User: What is the target, and where does the binder sit?

Expert: It is a DUF861 domain-containing protein from Aeromicrobium yanjiei. The binder, a nanobody, sits against several strands, their neighbouring loops and a short helix. All structures and binding effects here are model predictions, not experimental findings.

User: Here are the sequences, each numbered sequentially, without antibody numbering.

Target: MWERGGAVMVETLSLSLNENVEWTGGDPVPAERVIDGEPLFSTIRTVEQGAVTAGFWRCTPGRFQASRTGSDEVFTVIRGAGRVIADGSDAVQLAPGVVVVIRSGWSGVWEIDETIEKAFIITASS

Starting nanobody: QVQLQESGGGLVQPGGSLRLSCAASGLTDSTKYMGWFRQAPGKEREFVAMISWKSGSTDYADSVKGRFTISRDNGKNTVYLQMDSLKPEDTAVYYCAASNDEFPGRLLVVEVHSWGQGTQVTVSS

Computed backbone of the complex, before any changes:
């Protein structure tokens, strides 16, 4: 934690999916990255503290390209089904309870068969 | 390496307008998004707006939607933030940002790999 106004501030932050907050609509994955379908994503309740961000993400069925060059992500699938496929690698299947690590340098494809909800932590890579 | 230079900040009365510019050099094929963040004294740096470098698709923080417009100049590596109907709560240092990550969602601070030096915007009567 960095200093603010000469004092160190450390807080406990929390985020919960379970407050009867419905996922609203969604934004389309940019067309240049879509391989198939019309996937719509939403990010809900993001907690940011220093170099760490945590939150929930939802995306409807489709296939799209993704990459991480300056950040690492760890996520746990809460619901849904699909897979992530790193370039040149076998697929990692997504199902509730699966924990996935996507490190900086990852490039590949998301294939979503049933709307995915994930809890994620993203950190800056150094 | 990507270098970002902001300009256009200043002092303006409530209801006024400013246009920020961000000149970028060293952009590569890996640059996926550019955007603006802002940081008020004693607060965390927060997302303002982003634009997809390839498609031109935009997104905005709820607090600025309808008042701010992000755009880019084709043929110049420059991103703009047109800020209309400015309010005292918009007072902050505004930072230009670039990211190489491609993931659906608003650009997060941890996903920014290049920052500008910031430009001060002050909205005061």
């Amino acid at each position: 934690m960095w200093e603010r106004g000469g004092a160190v501030m450390v807080e406990t932050l929390s985020l919960s999916l379970n407050e009867n907050v419905e996922w609203t609509g969604g934004d389309p994955v940019p067309a240049e990255r879509v391989i198939d379908g019309e996937p719509l994503f939403s990010t809900i309740r993001t907690v940011e503290q220093g170099a760490v961000t945590a939150g929930f993400w939802r995306c409807t069925p489709g296939r799209f390209q993704a990459s991480r060059t300056g950040s690492d992500e760890v996520f746990t699938v809460i619901r849904g089904a699909g897979r992530v496929i790193a370039d040149g690698s076998d697929a990692v299947q997504l199902a509730p309870g699966v924990v996935v690590v996507i490190r900086s340098g990852w490039s590949g494809v998301w294939e979503i068969d049933e709307t995915i909800e994930k809890a994620f932590i993203i950190t800056a890579s150094s | 390496q990507v270098q970002l230079q902001e300009s256009g900040g200043g002092l303006v009365q409530p209801g006024g307008s400013l246009r920020l510019s961000c000149a970028a050099s060293g952009l590569t094929d890996s640059t996926k998004y550019m955007g603006w963040f802002r940081q008020a004294p004693g607060k965390e740096r927060e997302f303002v707006a982003m634009i997809s470098w390839k498609s031109g698709s935009t997104d905005y923080a709820d607090s600025v939607k309808g008042r701010f417009t992000i755009s880019r100049d084709n043929g110049k590596n420059t991103v703009y933030l047109q800020m209309d109907s400015l309010k005292p709560e918009d007072t902050a240092v505004y930072y230009c940002a670039a990211s190489n990550d491609e993931f659906p969602g608003r650009l997060l601070v941890v996903e920014v790999h290049s920052w500008g030096q910031g430009t001060q915007v002050t909205v005061s009567s």

Does L108S, in the binder's CDR3, weaken binding?

Expert: No, it is predicted to strengthen it. Leucine packs against the target's T53 and F120. Serine gives up F120 but adds a hydrogen bond to T53, which may suit that polar neighbour. This mutant becomes the baseline.

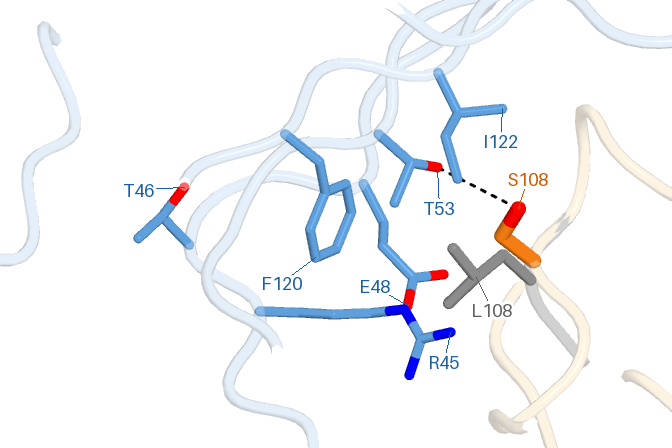
L108S near target T53 and F120, with the old side chain gray, the new one orange and target residues blue. In every panel, a dashed line is a polar contact in that particular model; the discussion ignores those that don't recur across predictions.

User: Assuming a mutant with P104E, R106P and H113T were built, would it beat the baseline?

Expert: Probably not; it is predicted to fall short, with no reliable pose. In the baseline these CDR3 residues touch the target's F41 and W57, R45, and T69, respectively. No single substitution can be blamed.

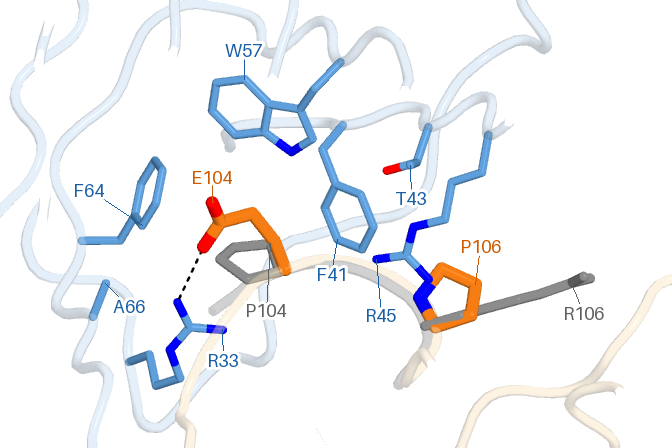
P104E and R106P near target F41, R45 and W57.

User: So if I introduce D101T, F103P and P104E, does binding go down?

Expert: No, predicted binding goes up, and all three are kept. T101 loses aspartate's salt bridge to target R68 but still hydrogen-bonds to the T69 backbone. P103 trades packing on target W57 and W110 for a backbone bond to R33. E104 now packs on both tryptophans and forms salt bridges with target R68 and K118, despite the acidic E73 nearby. The credit is shared.

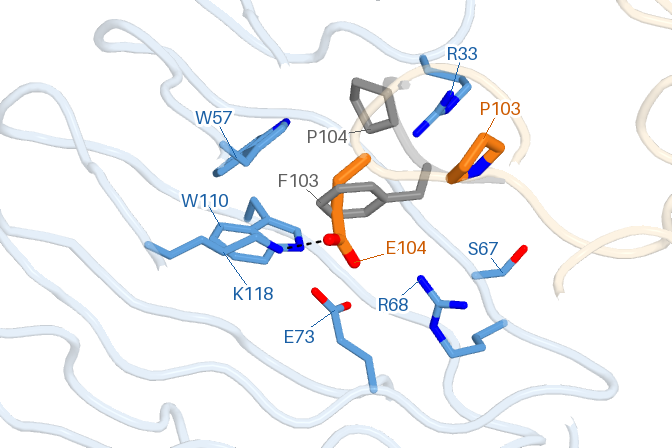
P104E and F103P near target R33, W57, R68 and K118.

User: Does N100D weaken binding?

Expert: No, modelled binding looks unaffected. Either side chain rests on target T69, and the added charge finds no partner. The baseline stays.

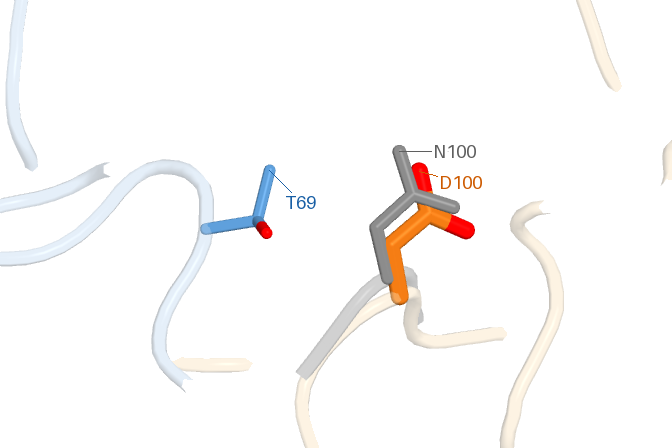
N100D beside target T69.

User: Would an E104P mutant beat the baseline?

Expert: Probably not; it is expected to fall short. Proline keeps the backbone bond to target W57 and the tryptophan packing, but loses both salt bridges. That suggests the charge matters, so glutamate stays.

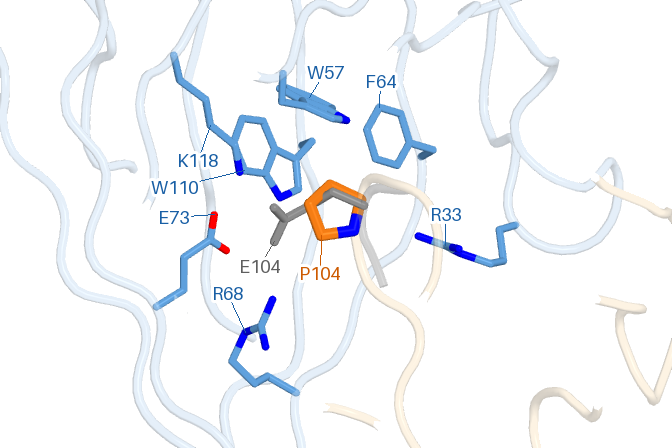
E104P near target W57, R68 and K118.

User: If I introduce T101I, does binding go down?

Expert: Yes, predicted binding drops sharply. Isoleucine packs on target R68 and T69 but lacks the hydroxyl to bond with the T69 backbone. The binder's E104 also loses its bridge to R68, so threonine may help position the loop.

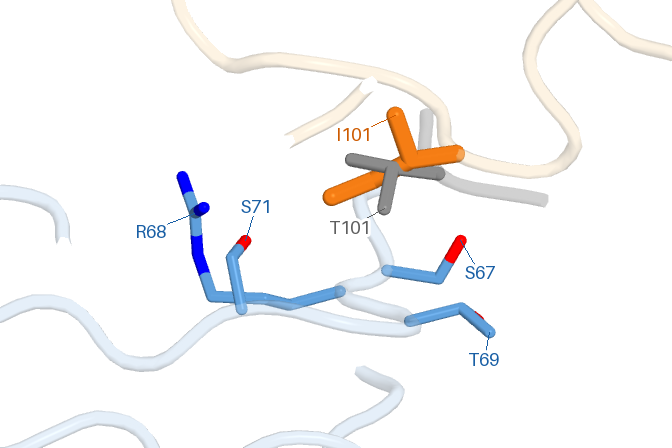
T101I near target R68 and T69.

User: Does R106Y weaken binding?

Expert: No, the prediction is that it strengthens it. Arginine forms a salt bridge with target D27 and packs on F41. Tyrosine hydrogen-bonds to D27, packs on both and adds a backbone bond to R45. A ring with a polar tip seems to suit this mixed patch, and it joins the baseline.

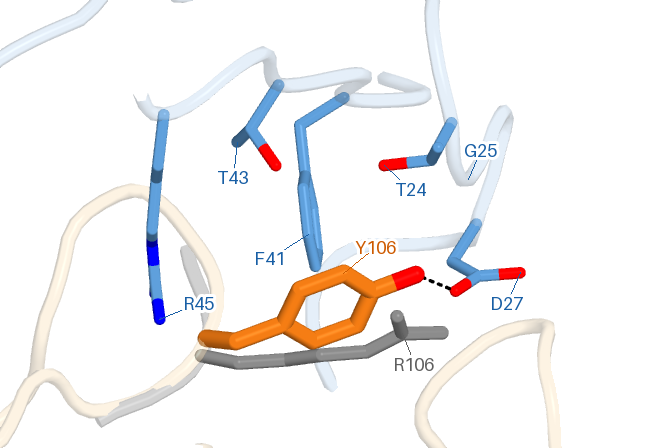
R106Y near target D27, F41 and R45.

User: Assuming S52G, L107T and S108R were combined, would that beat the baseline?

Expert: Probably not; it is predicted to fall far short, with no dependable pose. The baseline has S52, in CDR2, bonded to target E32, L107's backbone bonded to R45, and S108 against T53. Losing a hydroxyl or crowding T53 could hurt, but the effects can't be separated.

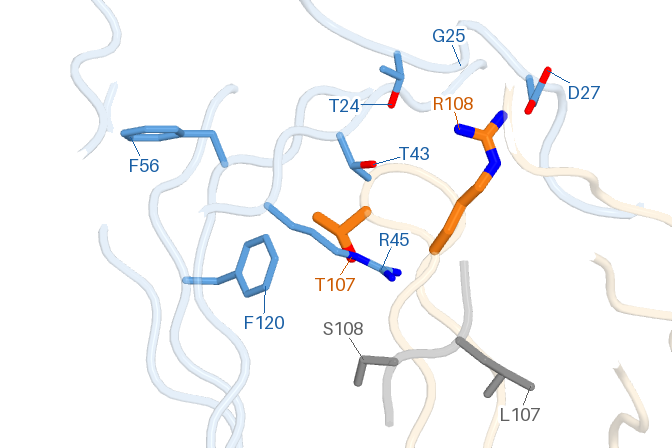
S108R and L107T laid onto the earlier pose, near target D27, R45 and F120.

User: So if I introduce only L107Y, does binding go down?

Expert: Yes, it drops steeply in the model. The backbone bond to target R45 disappears, and tyrosine merely grazes E48. The pose shifts, breaking links to target D27, E32 and R33, perhaps because the ring doesn't fit. Leucine stays.

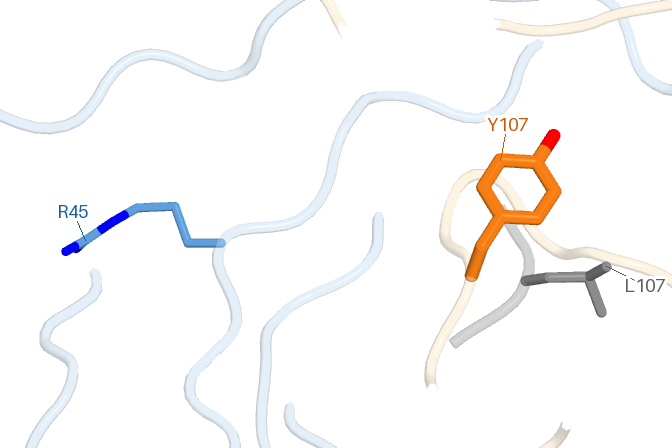
L107Y beside target R45.

User: Does the binder substitution V110Q weaken binding?

Expert: No, predicted binding is about the same. Valine packs on target A51, V52 and I122. Glutamine reaches further and hydrogen-bonds to T53 and the A51 backbone. The cost of burying a polar group may cancel that gain, and valine stays.

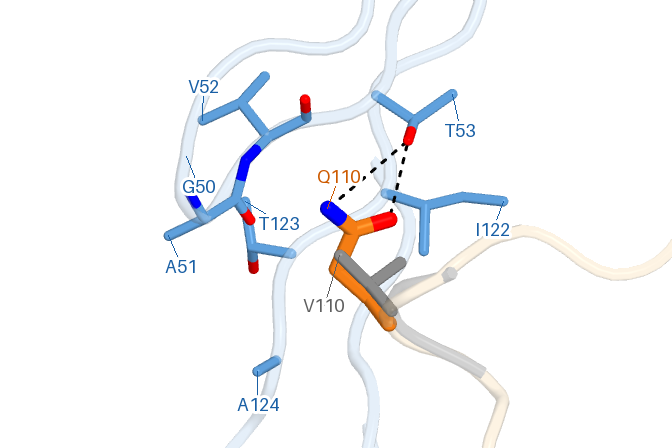
V110Q near target A51, V52, T53 and I122.

User: Would a mutant with E104P and S108A beat the baseline?

Expert: Probably not; it is expected to be far weaker, and no convincing pose emerges. It removes the charge that pairs with target R68 and K118, plus the hydroxyl beside T53. Alanine's own share is unknown.

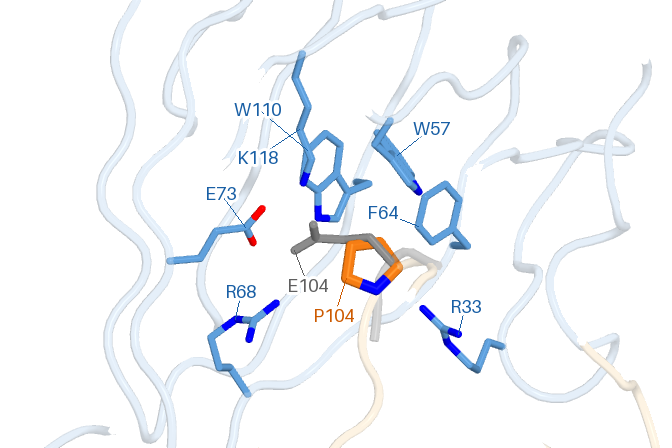
E104P near target R68, W110 and K118.

User: If I introduce S57L in CDR2, does binding go down?

Expert: Yes, the model has it dropping. Both residues pack on target P30, but only serine hydrogen-bonds to E32, which probably explains the loss.

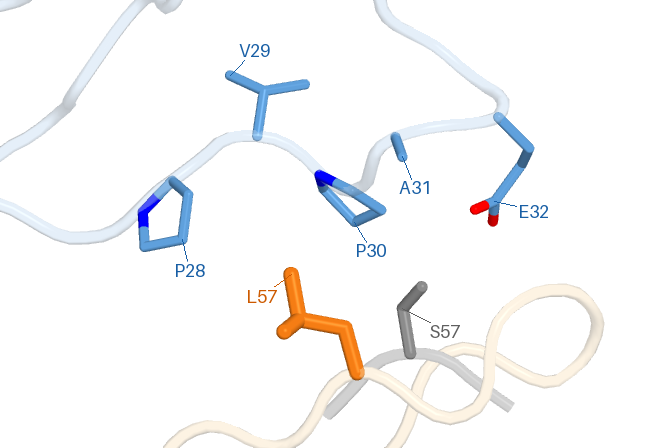
S57L near target P30 and E32.

User: Does E104Y weaken binding?

Expert: Yes, greatly, according to the prediction, which finds no reliable pose. Tyrosine cannot form salt bridges with target R68 and K118, and may be too bulky beside the tryptophans.

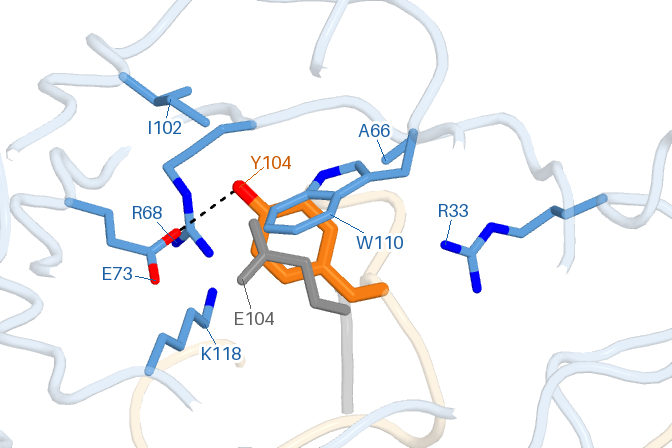
E104Y near target R68, W110 and K118.

User: Assuming a mutant with D59L and E111I were built, would it beat the baseline?

Expert: Probably not; it is predicted to fall well short, without a trustworthy pose. In the baseline, CDR2's D59 lies near the like-charged target D27, while CDR3's E111 pairs with R68 and packs on I122. Losing that salt bridge is a plausible cause, though not an isolated one.

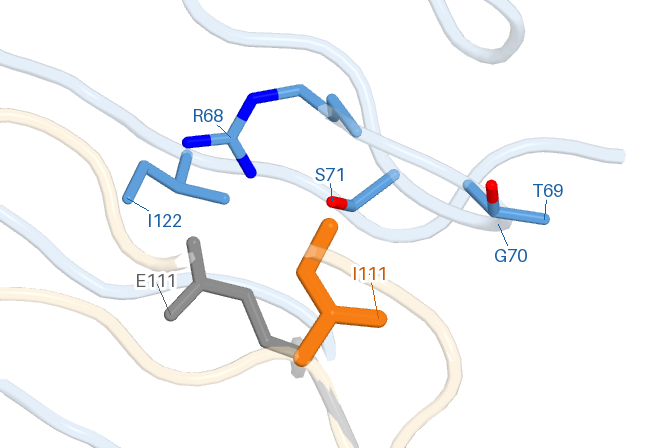
E111I laid onto the earlier pose, near target R68 and I122.

User: So if I introduce E104P alone, with Y106 now present, does binding go down?

Expert: Yes, predicted binding drops. Proline holds on to target W57 but loses W110 and both salt bridges.

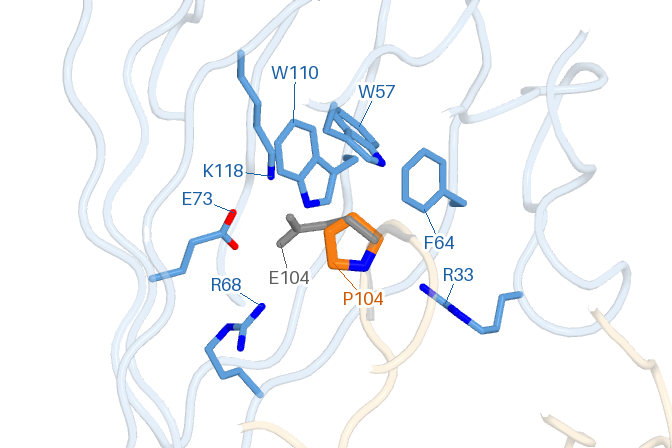
E104P near target W57, R68 and W110.

User: Do the binder substitutions E102L and H113N together weaken binding?

Expert: No, they are predicted to strengthen it, and both are kept. L102 preserves the backbone bonds to target R33 and S67 and the packing on those residues and A66, losing only a side-chain bond to S67. N113 still bonds to the target's T69 backbone but no longer packs there. The contacts don't explain the gain.

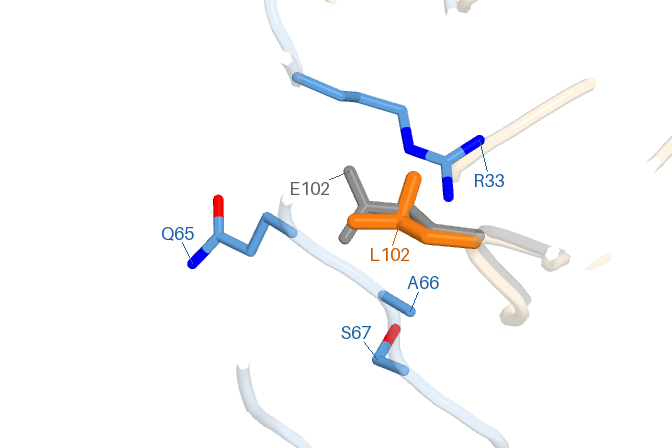
E102L near target R33, A66 and S67.

User: Would a D59G mutant beat the baseline?

Expert: Most likely, yes, going by the prediction. Aspartate only brushes target P28 and P30, and glycine makes no lasting contact. Removing an acid near target D27 may ease repulsion, though that is an inference. Glycine is carried forward.

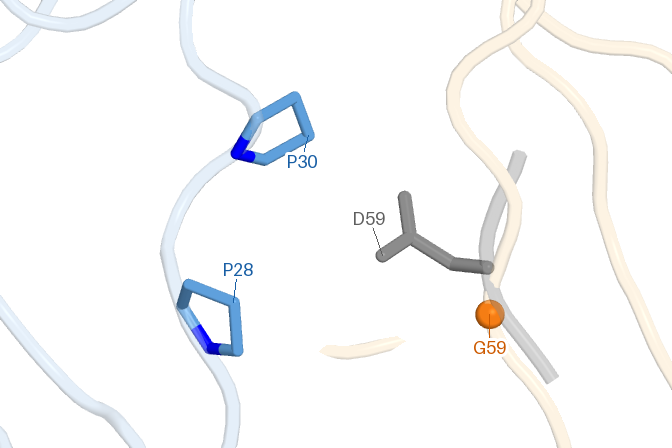
D59G near target P28 and P30.

User: And if I introduce E104P on this baseline, does binding go down?

Expert: Yes, it drops in the model here too. The target's W57 remains in contact, but W110, R68 and K118 are lost to this position, so glutamate stays.

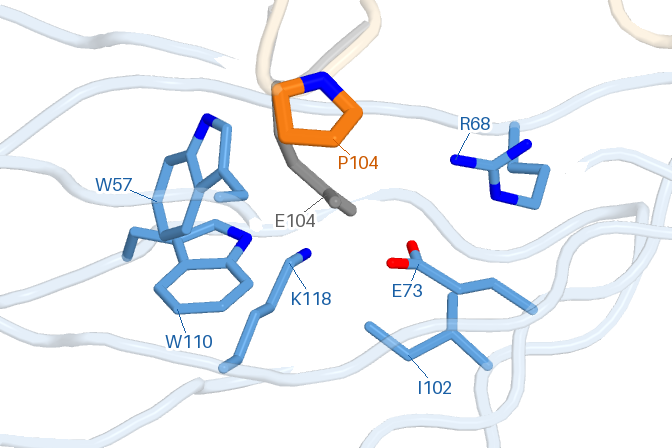
E104P near target W57, R68, W110 and K118.

User: Which design comes out best?

Expert: The one carrying D59G, D101T, E102L, F103P, P104E, R106Y, L108S and H113N. It is predicted to bind far better than the start, with a confidently modelled interface.

Its sequence: QVQLQESGGGLVQPGGSLRLSCAASGLTDSTKYMGWFRQAPGKEREFVAMISWKSGSTGYADSVKGRFTISRDNGKNTVYLQMDSLKPEDTAVYYCAASNTLPEGYLSVVEVNSWGQGTQVTVSS

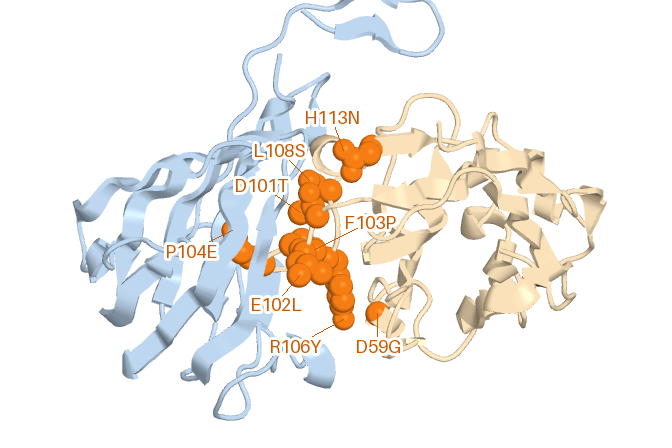
The final complex, with the target pale blue, the binder pale orange and the changed side chains as orange spheres.

User: What does this target want from a binder?

Expert: The predictions favor a CDR3 that combines charge pairing with backbone hydrogen bonds. Glutamate at binder position 104 pairs with target R68 and K118 while lying against W57 and W110, and the binder's E111 also engages R68. Binder positions 102 and 103 grip target R33, and 102 also S67, through their backbones.

Around that core, they favor threonine at 101 for the target's T69 backbone, tyrosine at 106 for D27 and F41, and serine at 108 beside T53. In CDR2, serines bond to target E32, and glycine does better than aspartate at 59. Binder positions 100 and 110 tolerate the substitutions tried.

They disfavor proline or tyrosine at 104, tyrosine at 107, and hydrophobic replacements for the hydrogen-bonding side chains at 57 and 101.